The target is a YARHG domain-containing protein from an unclassified Clostridium.

Target sequence, possibly a single domain of the protein: MIFGLLYHQKSSDTYLSKEQIQSLNNYQLGIARNEIYARHGYIFKVEQFRKYFESQSWYVPKYSNQSSISLNSIEEYNIKLIKDEEDRRGIQW

Starting binder, a nanobody numbered sequentially along its chain: QVQLQESGGGLVQAGGSLRLSCAASGSRLSDYYTTWYRQAPGKQREWVATMTSTGSIFYASSVEGRFTLSRDNAKNTVYLQMNSLKPEDTAVYYCNLRKDDEEYWGQGTQVTVSS

All structures and binding outcomes here are computed predictions, not measurements.

## Trial 1

D101E with E103I: keep or toss, going by predicted binding?

Result: Toss; predicted binding worsens greatly, and the variant cannot be placed reliably on the target. In the binder's CDR3, D101 only grazes target K45, while E103 hydrogen-bonds to target S64 and N65. Isoleucine's side chain cannot make those bonds, a plausible cause, though neither substitution is tested alone.

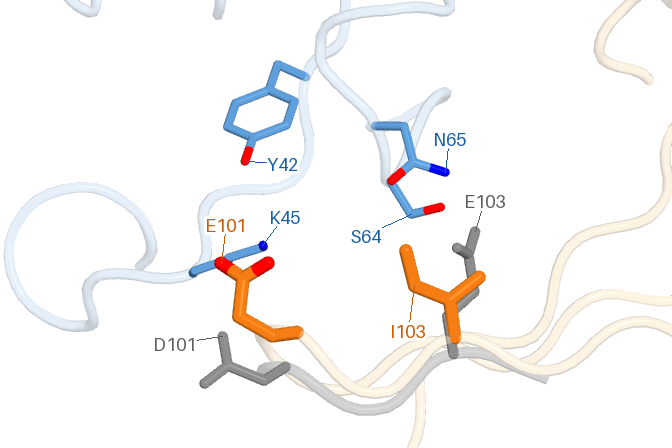
E103I and D101E, laid onto the earlier pose near target K45, S64 and N65, with old side chains gray, new ones orange and target residues blue. Here and below, any dashes link polar atoms that lie close in one sampled model; the text goes by what most predictions agree on, which may be fewer bonds.

## Trial 2

Which tag fits the predicted binding of the S53D, R98V variant: better, worse or tie?

Result: Better, and it becomes the best design so far. In CDR3, R98 hydrogen-bonds to the backbone of target I43 and S64 but brings its positive charge close to target K45. Valine gives up the bonds and the likely repulsion while still resting against S64. In CDR2, position 53 goes from no lasting contact to an acid near the target's acidic E54. That looks unhelpful, so R98V is the likelier source of the gain, though it is not isolated.

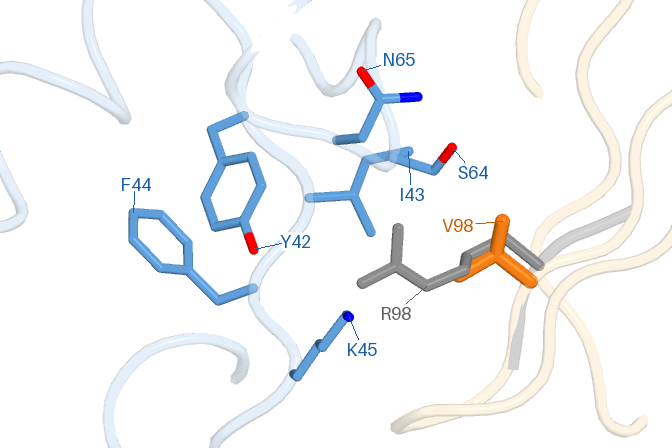
R98V beside target I43, K45 and S64.

## Trial 3

Is the D100N variant predicted to be a weaker or stronger partner for the target?

Result: Apparently neither, so it is not adopted. In CDR3, D100 forms a salt bridge with target R50. Asparagine, similar in size but neutral, hydrogen-bonds to R50 instead, which suggests that the negative charge is dispensable.

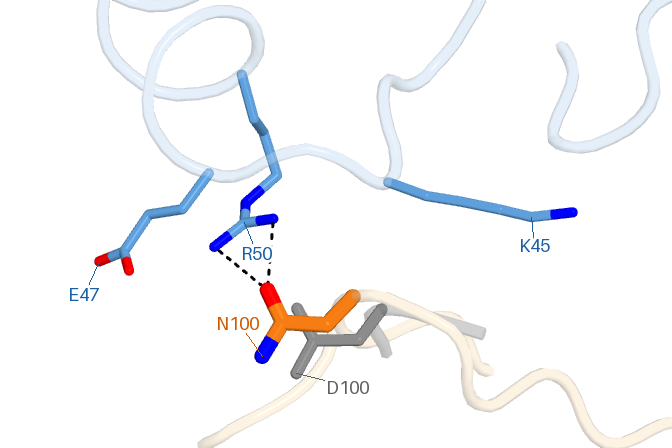
D100N with target K45, E47 and R50.

## Trial 4

After T35V, F58G and D100E, is the binder expected to hold the target more or less avidly?

Result: Less avidly, it seems, so all are dropped. In CDR2, F58 lies against target V60 and P61, whereas glycine, with no side chain, only brushes V60. The longer E100 loses the salt bridge to target R50, and CDR1 position 35 stays marginal to target I43 and K62. Binder Y33 and T52 gain contact with target E54 and P61 respectively, apparently too little to compensate. Losing the ring's hydrophobic cover is a likely cost.

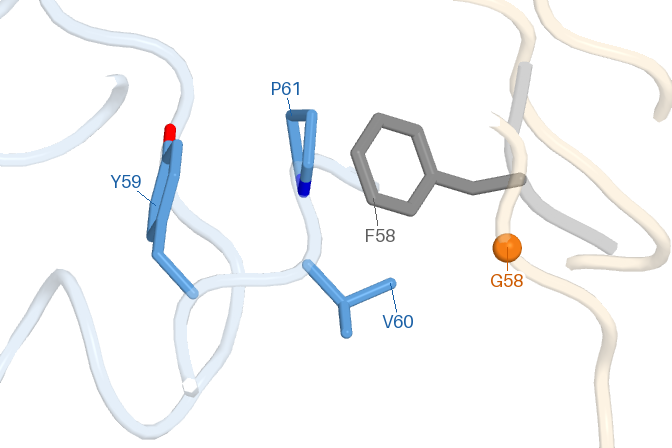
F58G next to target Y59, V60 and P61.

## Trial 5

Y33R, F58P and N96A: keep or toss, on modelled binding?

Result: Toss; modelled binding worsens sharply, and no trustworthy complex emerges. In CDR1, Y33 nestles against target I43, R50 and P61 and hydrogen-bonds to target E54. Arginine there would put a positive charge near R50, while proline at 58 removes the ring covering target V60 and P61. Either could be damaging. N96 in CDR3 hardly reaches target S64 and seems a lesser suspect.

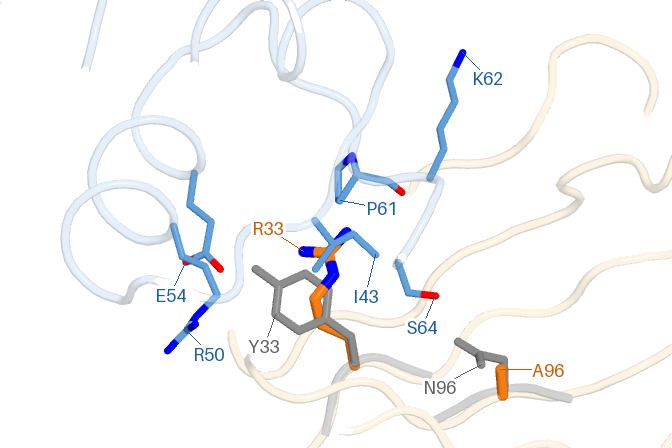
Y33R and N96A, laid onto the earlier pose among target I43, R50, E54, P61 and S64.

## Trial 6

For predicted binding, should V98Y be tagged better, worse or tie?

Result: Tie, so valine stays. Tyrosine retains the contact with target S64 and also reaches target I43. Position 98 appears to have room for a ring, but the added contact brings no clear benefit.

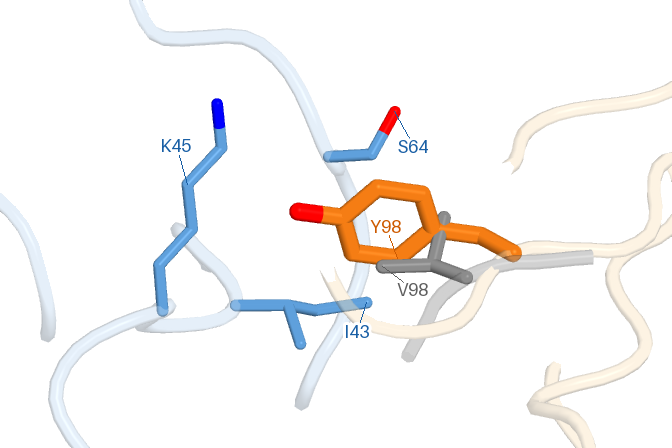
V98Y with target I43, K45 and S64.

## Trial 7

Do D53T and D100Q make a weaker or stronger predicted partner for the target?

Result: Weaker, it appears, and both are discarded. Threonine at 53 removes the negative charge near target E54 but makes no lasting contact. Glutamine at 100 loses the salt bridge with target R50 and only skims target K45. Like glutamate, it may be too long for this spot, but neither is tested alone.

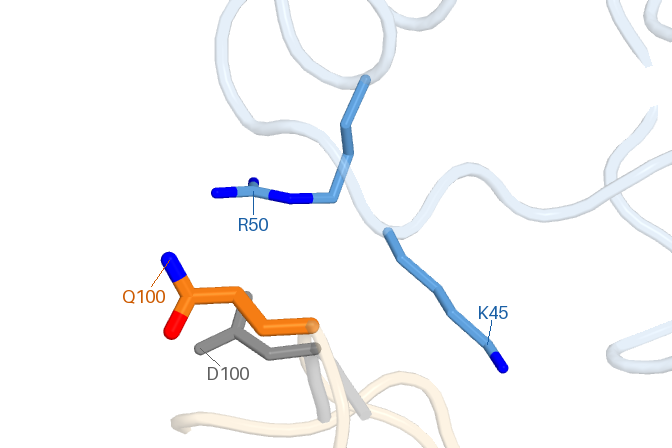
D100Q near target K45 and R50.

## Trial 8

After T52Y and V98W, does the modelled binder engage the target more or less avidly?

Result: Far less avidly, it seems, with no dependable binding arrangement, so neither is kept. Beforehand, T52 in CDR2 grazes target P61 and V98 rests on target S64. The new rings may crowd the interface. Tyrosine is tolerated at 98, but tryptophan is bigger still, and either substitution could be responsible.

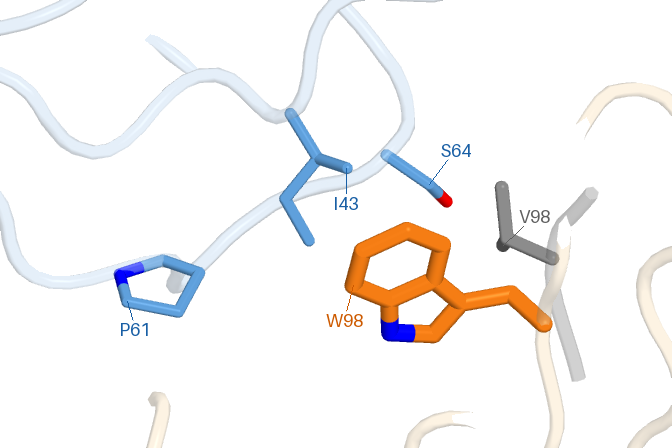
V98W with target I43, P61 and S64.

## Trial 9

D100G: keep or toss, as far as predicted binding goes?

Result: Keep; predicted binding improves, making this the best design so far. Glycine abandons the salt bridge with target R50 and has only slight contact with target K45, so the contacts do not explain the gain. Its backbone freedom may let CDR3 settle more comfortably. Losing that salt bridge is therefore not enough to explain trials 4 and 7.

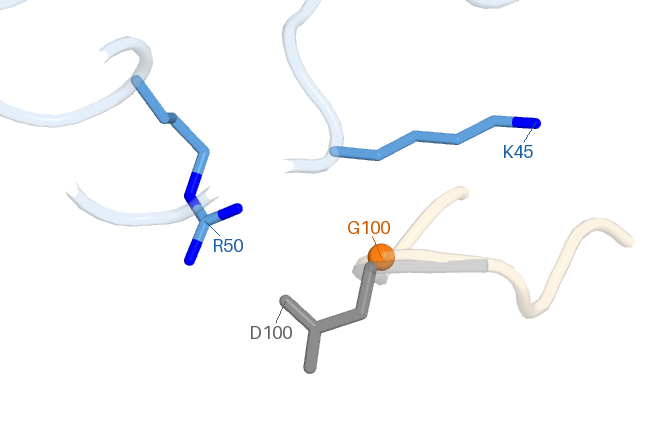
D100G near target K45 and R50.

## Trial 10

Which tag suits the computed binding of the D31L, T52L, S56R variant: better, worse or tie?

Result: Better, and all are carried forward in the best design so far. In CDR2, T52 scarcely meets target P61, whereas leucine sits against both P61 and target E54. Position 56, previously without a stable contact, now hydrogen-bonds through arginine to the backbone of E54. CDR1 position 31 has no regular contact before or after. The CDR2 substitutions probably supply the gain, in unknown shares.

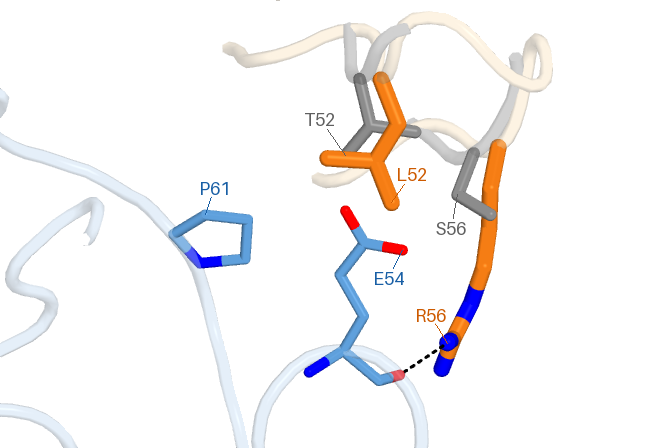
T52L and S56R beside target E54 and P61.

## Trial 11

Is the F58M, V98I, E103I variant modelled as a weaker or stronger partner?

Result: Much weaker, it appears, so it is set aside. M58 still lies against target V60 and P61, and I98 adds target I43 to the contact with target S64. However, I103 touches S64 without glutamate's hydrogen bond, and binder Y33 loses contact with target R50. The lost bond, or a flexible chain replacing a flat ring at 58, may matter more than the retained contacts suggest.

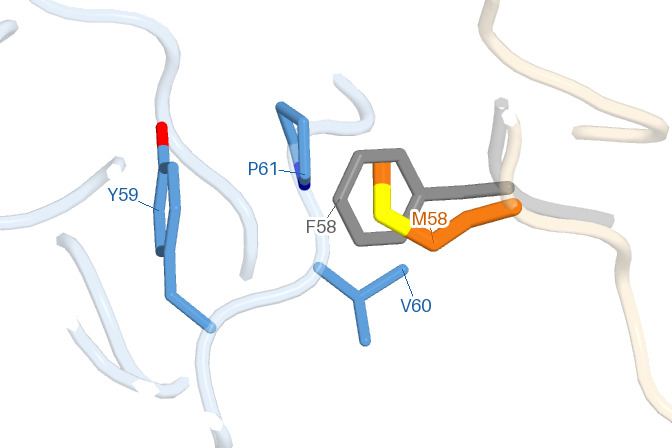
F58M against target Y59, V60 and P61.

## Trial 12

After F58R, V98F and G100T, is the binder predicted to bind more or less avidly?

Result: Much less avidly, it seems; no convincing complex is found, and none is retained. Arginine puts a charge where F58 covers the nonpolar target V60 and P61, and threonine restricts the backbone at 100, near target K45. Both are plausible costs. Phenylalanine at 98, by target S64, is less suspect because the similar tyrosine is tolerated.

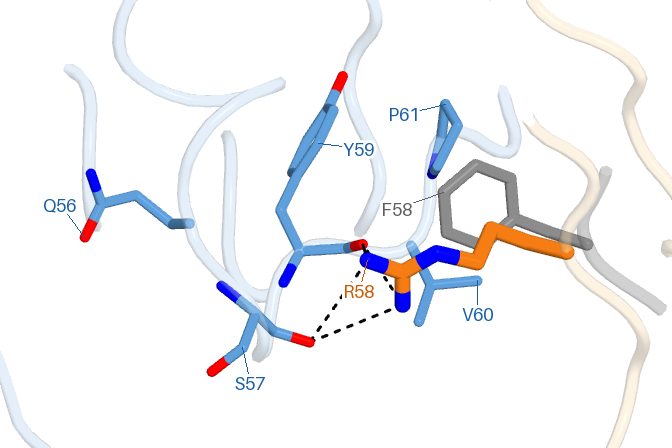
F58R near target S57, Y59, V60 and P61.

## Trial 13

K99R: keep or toss, judging by expected binding?

Result: Either. Predicted binding is essentially unaffected, and lysine stays. This CDR3 substitution preserves the positive charge, and neither side chain makes lasting contact with the target.

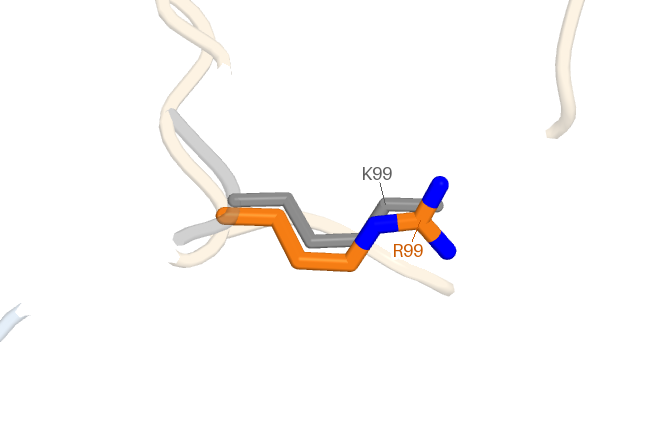
K99R, with no target residue close enough to draw.

## Trial 14

Is predicted binding for the F58I, G100P, D101S variant best tagged better, worse or tie?

Result: Worse by a wide margin, with no reliable placement on the target, so all are dropped. Branched isoleucine replaces the ring on target V60 and P61, and proline stiffens the loop near target K45. Serine cannot maintain the salt bridge that D101 makes with K45 in the best design so far. Any of these could contribute.

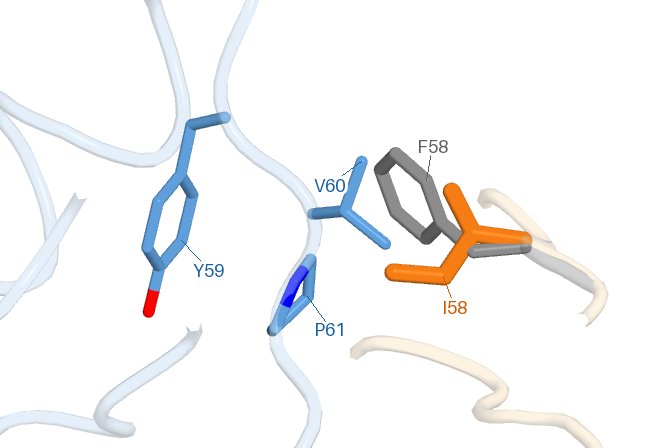
F58I, laid onto the earlier pose by target Y59, V60 and P61.

## Trial 15

With L29I and E102D, is the binder a weaker or stronger predicted partner?

Result: Apparently neither, so they are not carried forward. Both substitutions are conservative, and neither CDR1 position 29 nor CDR3 position 102 engages the target consistently, before or after. Binder V98 picks up contact with target I43, again without evident benefit.

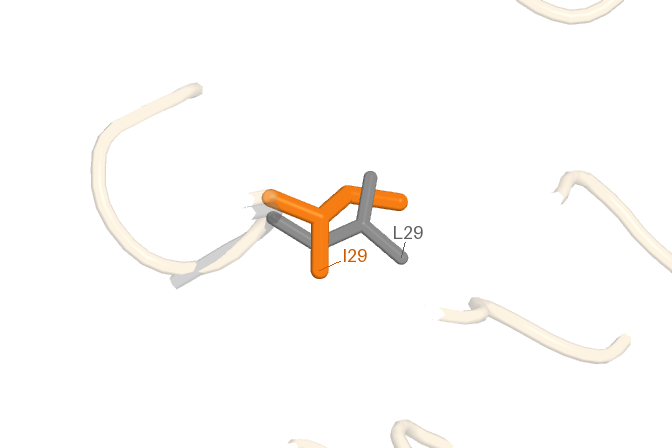
L29I, with no target residue near enough to show.

## Trial 16

After F58L, is the binder expected to grip the target more or less avidly?

Result: Far less avidly, it seems, and the model cannot settle on a credible complex, so F58 stays. Here position 58 changes alone. Leucine is also hydrophobic, so target V60 and P61 appear to need the breadth or flatness of the phenylalanine ring. This fits the predicted losses in every earlier variant that replaces F58.

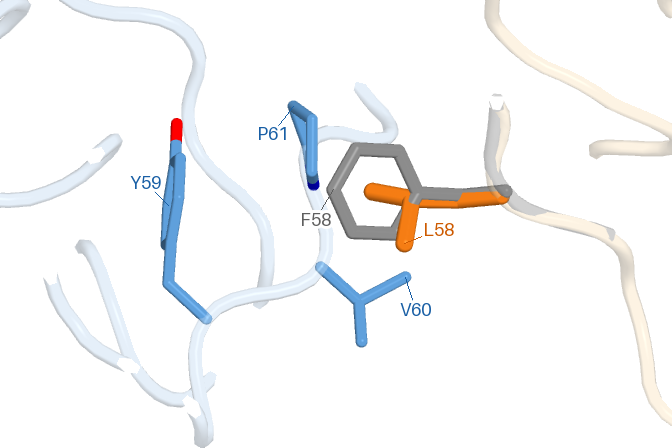
F58L, laid onto the earlier pose alongside target Y59, V60 and P61.

## Trial 17

R28P: keep or toss, in terms of computed binding?

Result: Either. Computed binding is about the same, and R28 remains. Neither residue at this CDR1 position holds a contact with the target, which may be why losing a charge and constraining the backbone matter so little.

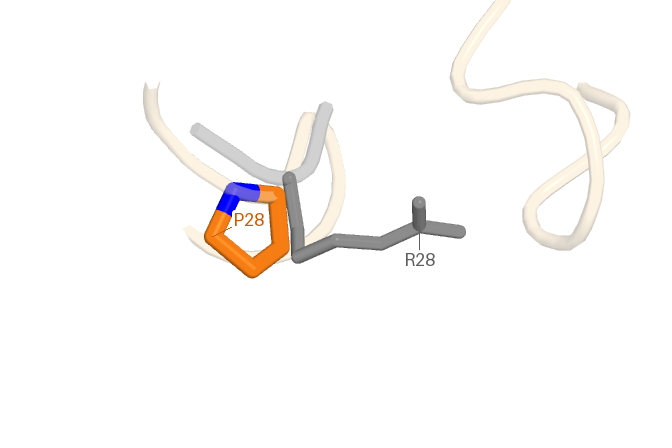
R28P, with no target residue within drawing range.

## Trial 18

Which tag goes with the modelled binding of the L52T, V98Y, G100D variant: better, worse or tie?

Result: Worse, so it is not adopted. Threonine at 52 only brushes target E54 and P61, where leucine sits snugly. Y98 touches target I43 as well as S64, and D100 regains the salt bridge with target R50. Since V98Y alone ties and D100G alone helps in earlier designs, the two reversions are the likely causes.

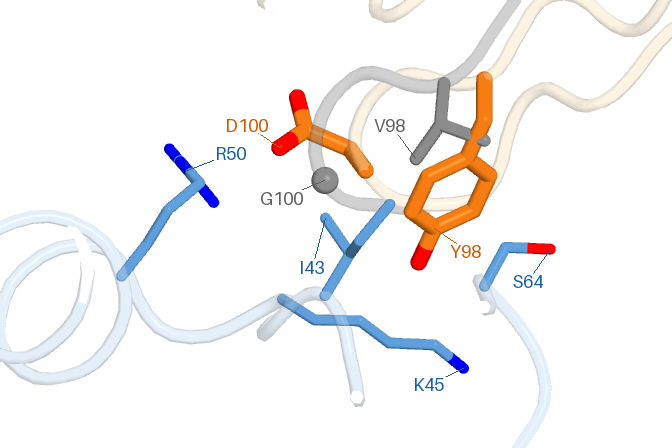
V98Y and G100D with target I43, K45, R50 and S64.

## Trial 19

Is the Y33Q, T50M, F58L variant predicted to be a weaker or stronger partner?

Result: Much weaker, it appears, and it is discarded. The binder adopts a different pose. Previously, Y33, T50 and F58 all meet target P61, with T50 in CDR2 hydrogen-bonding to its backbone. Now Q33 hydrogen-bonds to target Y27, M50 lies against target Y27 and Q48, and L58 meets target K51 and S55. F58L is already very damaging alone, so the effects of the other two remain uncertain.

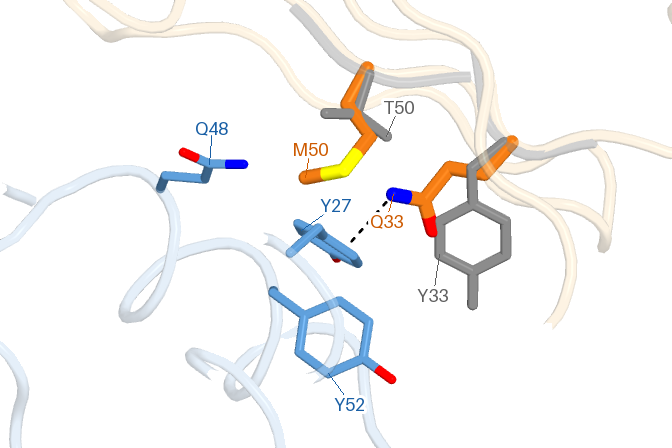
Y33Q and T50M near target Y27, Q48 and Y52, with the old binder laid onto the new pose.

## What the predictions favor

The overall best design comes from trial 10 and carries D31L, T52L, S53D, S56R, R98V and D100G. Its interface is modelled with confidence, and it is predicted to bind far better than the starting nanobody.

Final sequence: QVQLQESGGGLVQAGGSLRLSCAASGSRLSLYYTTWYRQAPGKQREWVATMLDTGRIFYASSVEGRFTLSRDNAKNTVYLQMNSLKPEDTAVYYCNLVKGDEEYWGQGTQVTVSS

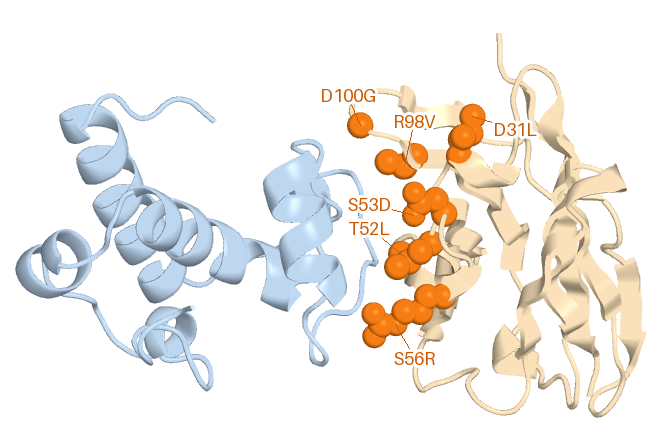
The whole final complex, with the target pale blue, the binder pale orange and side chains that differ from the start as orange spheres.

The predictions favor a binder that covers the target loop from V60 to Y63 with aromatic side chains. F58, on target V60 and P61, has the clearest support. Y33 spans target I43, R50 and P61 and hydrogen-bonds to target E54. Framework residues W47 and Y37 lie against target Y63, while Y37 and T50 hydrogen-bond to the backbone of target K62 and P61 respectively. These last four binder positions are never varied alone, so their importance is inferred mainly from contacts.

Around that core, the predictions favor a medium hydrophobic side chain such as leucine at 52, together with arginine at 56 reaching the backbone of target E54. CDR3 does best with an uncharged residue at 98, glycine at 100, aspartate at 101 pairing with target K45, and glutamate at 103 hydrogen-bonding to target S64.

The clearest things to avoid are replacing F58 and giving up glycine at 100 for a salt bridge to target R50. On less direct evidence, the predictions also disfavor a positive charge at 98, isoleucine at 103, and large rings at 52 and 98 together.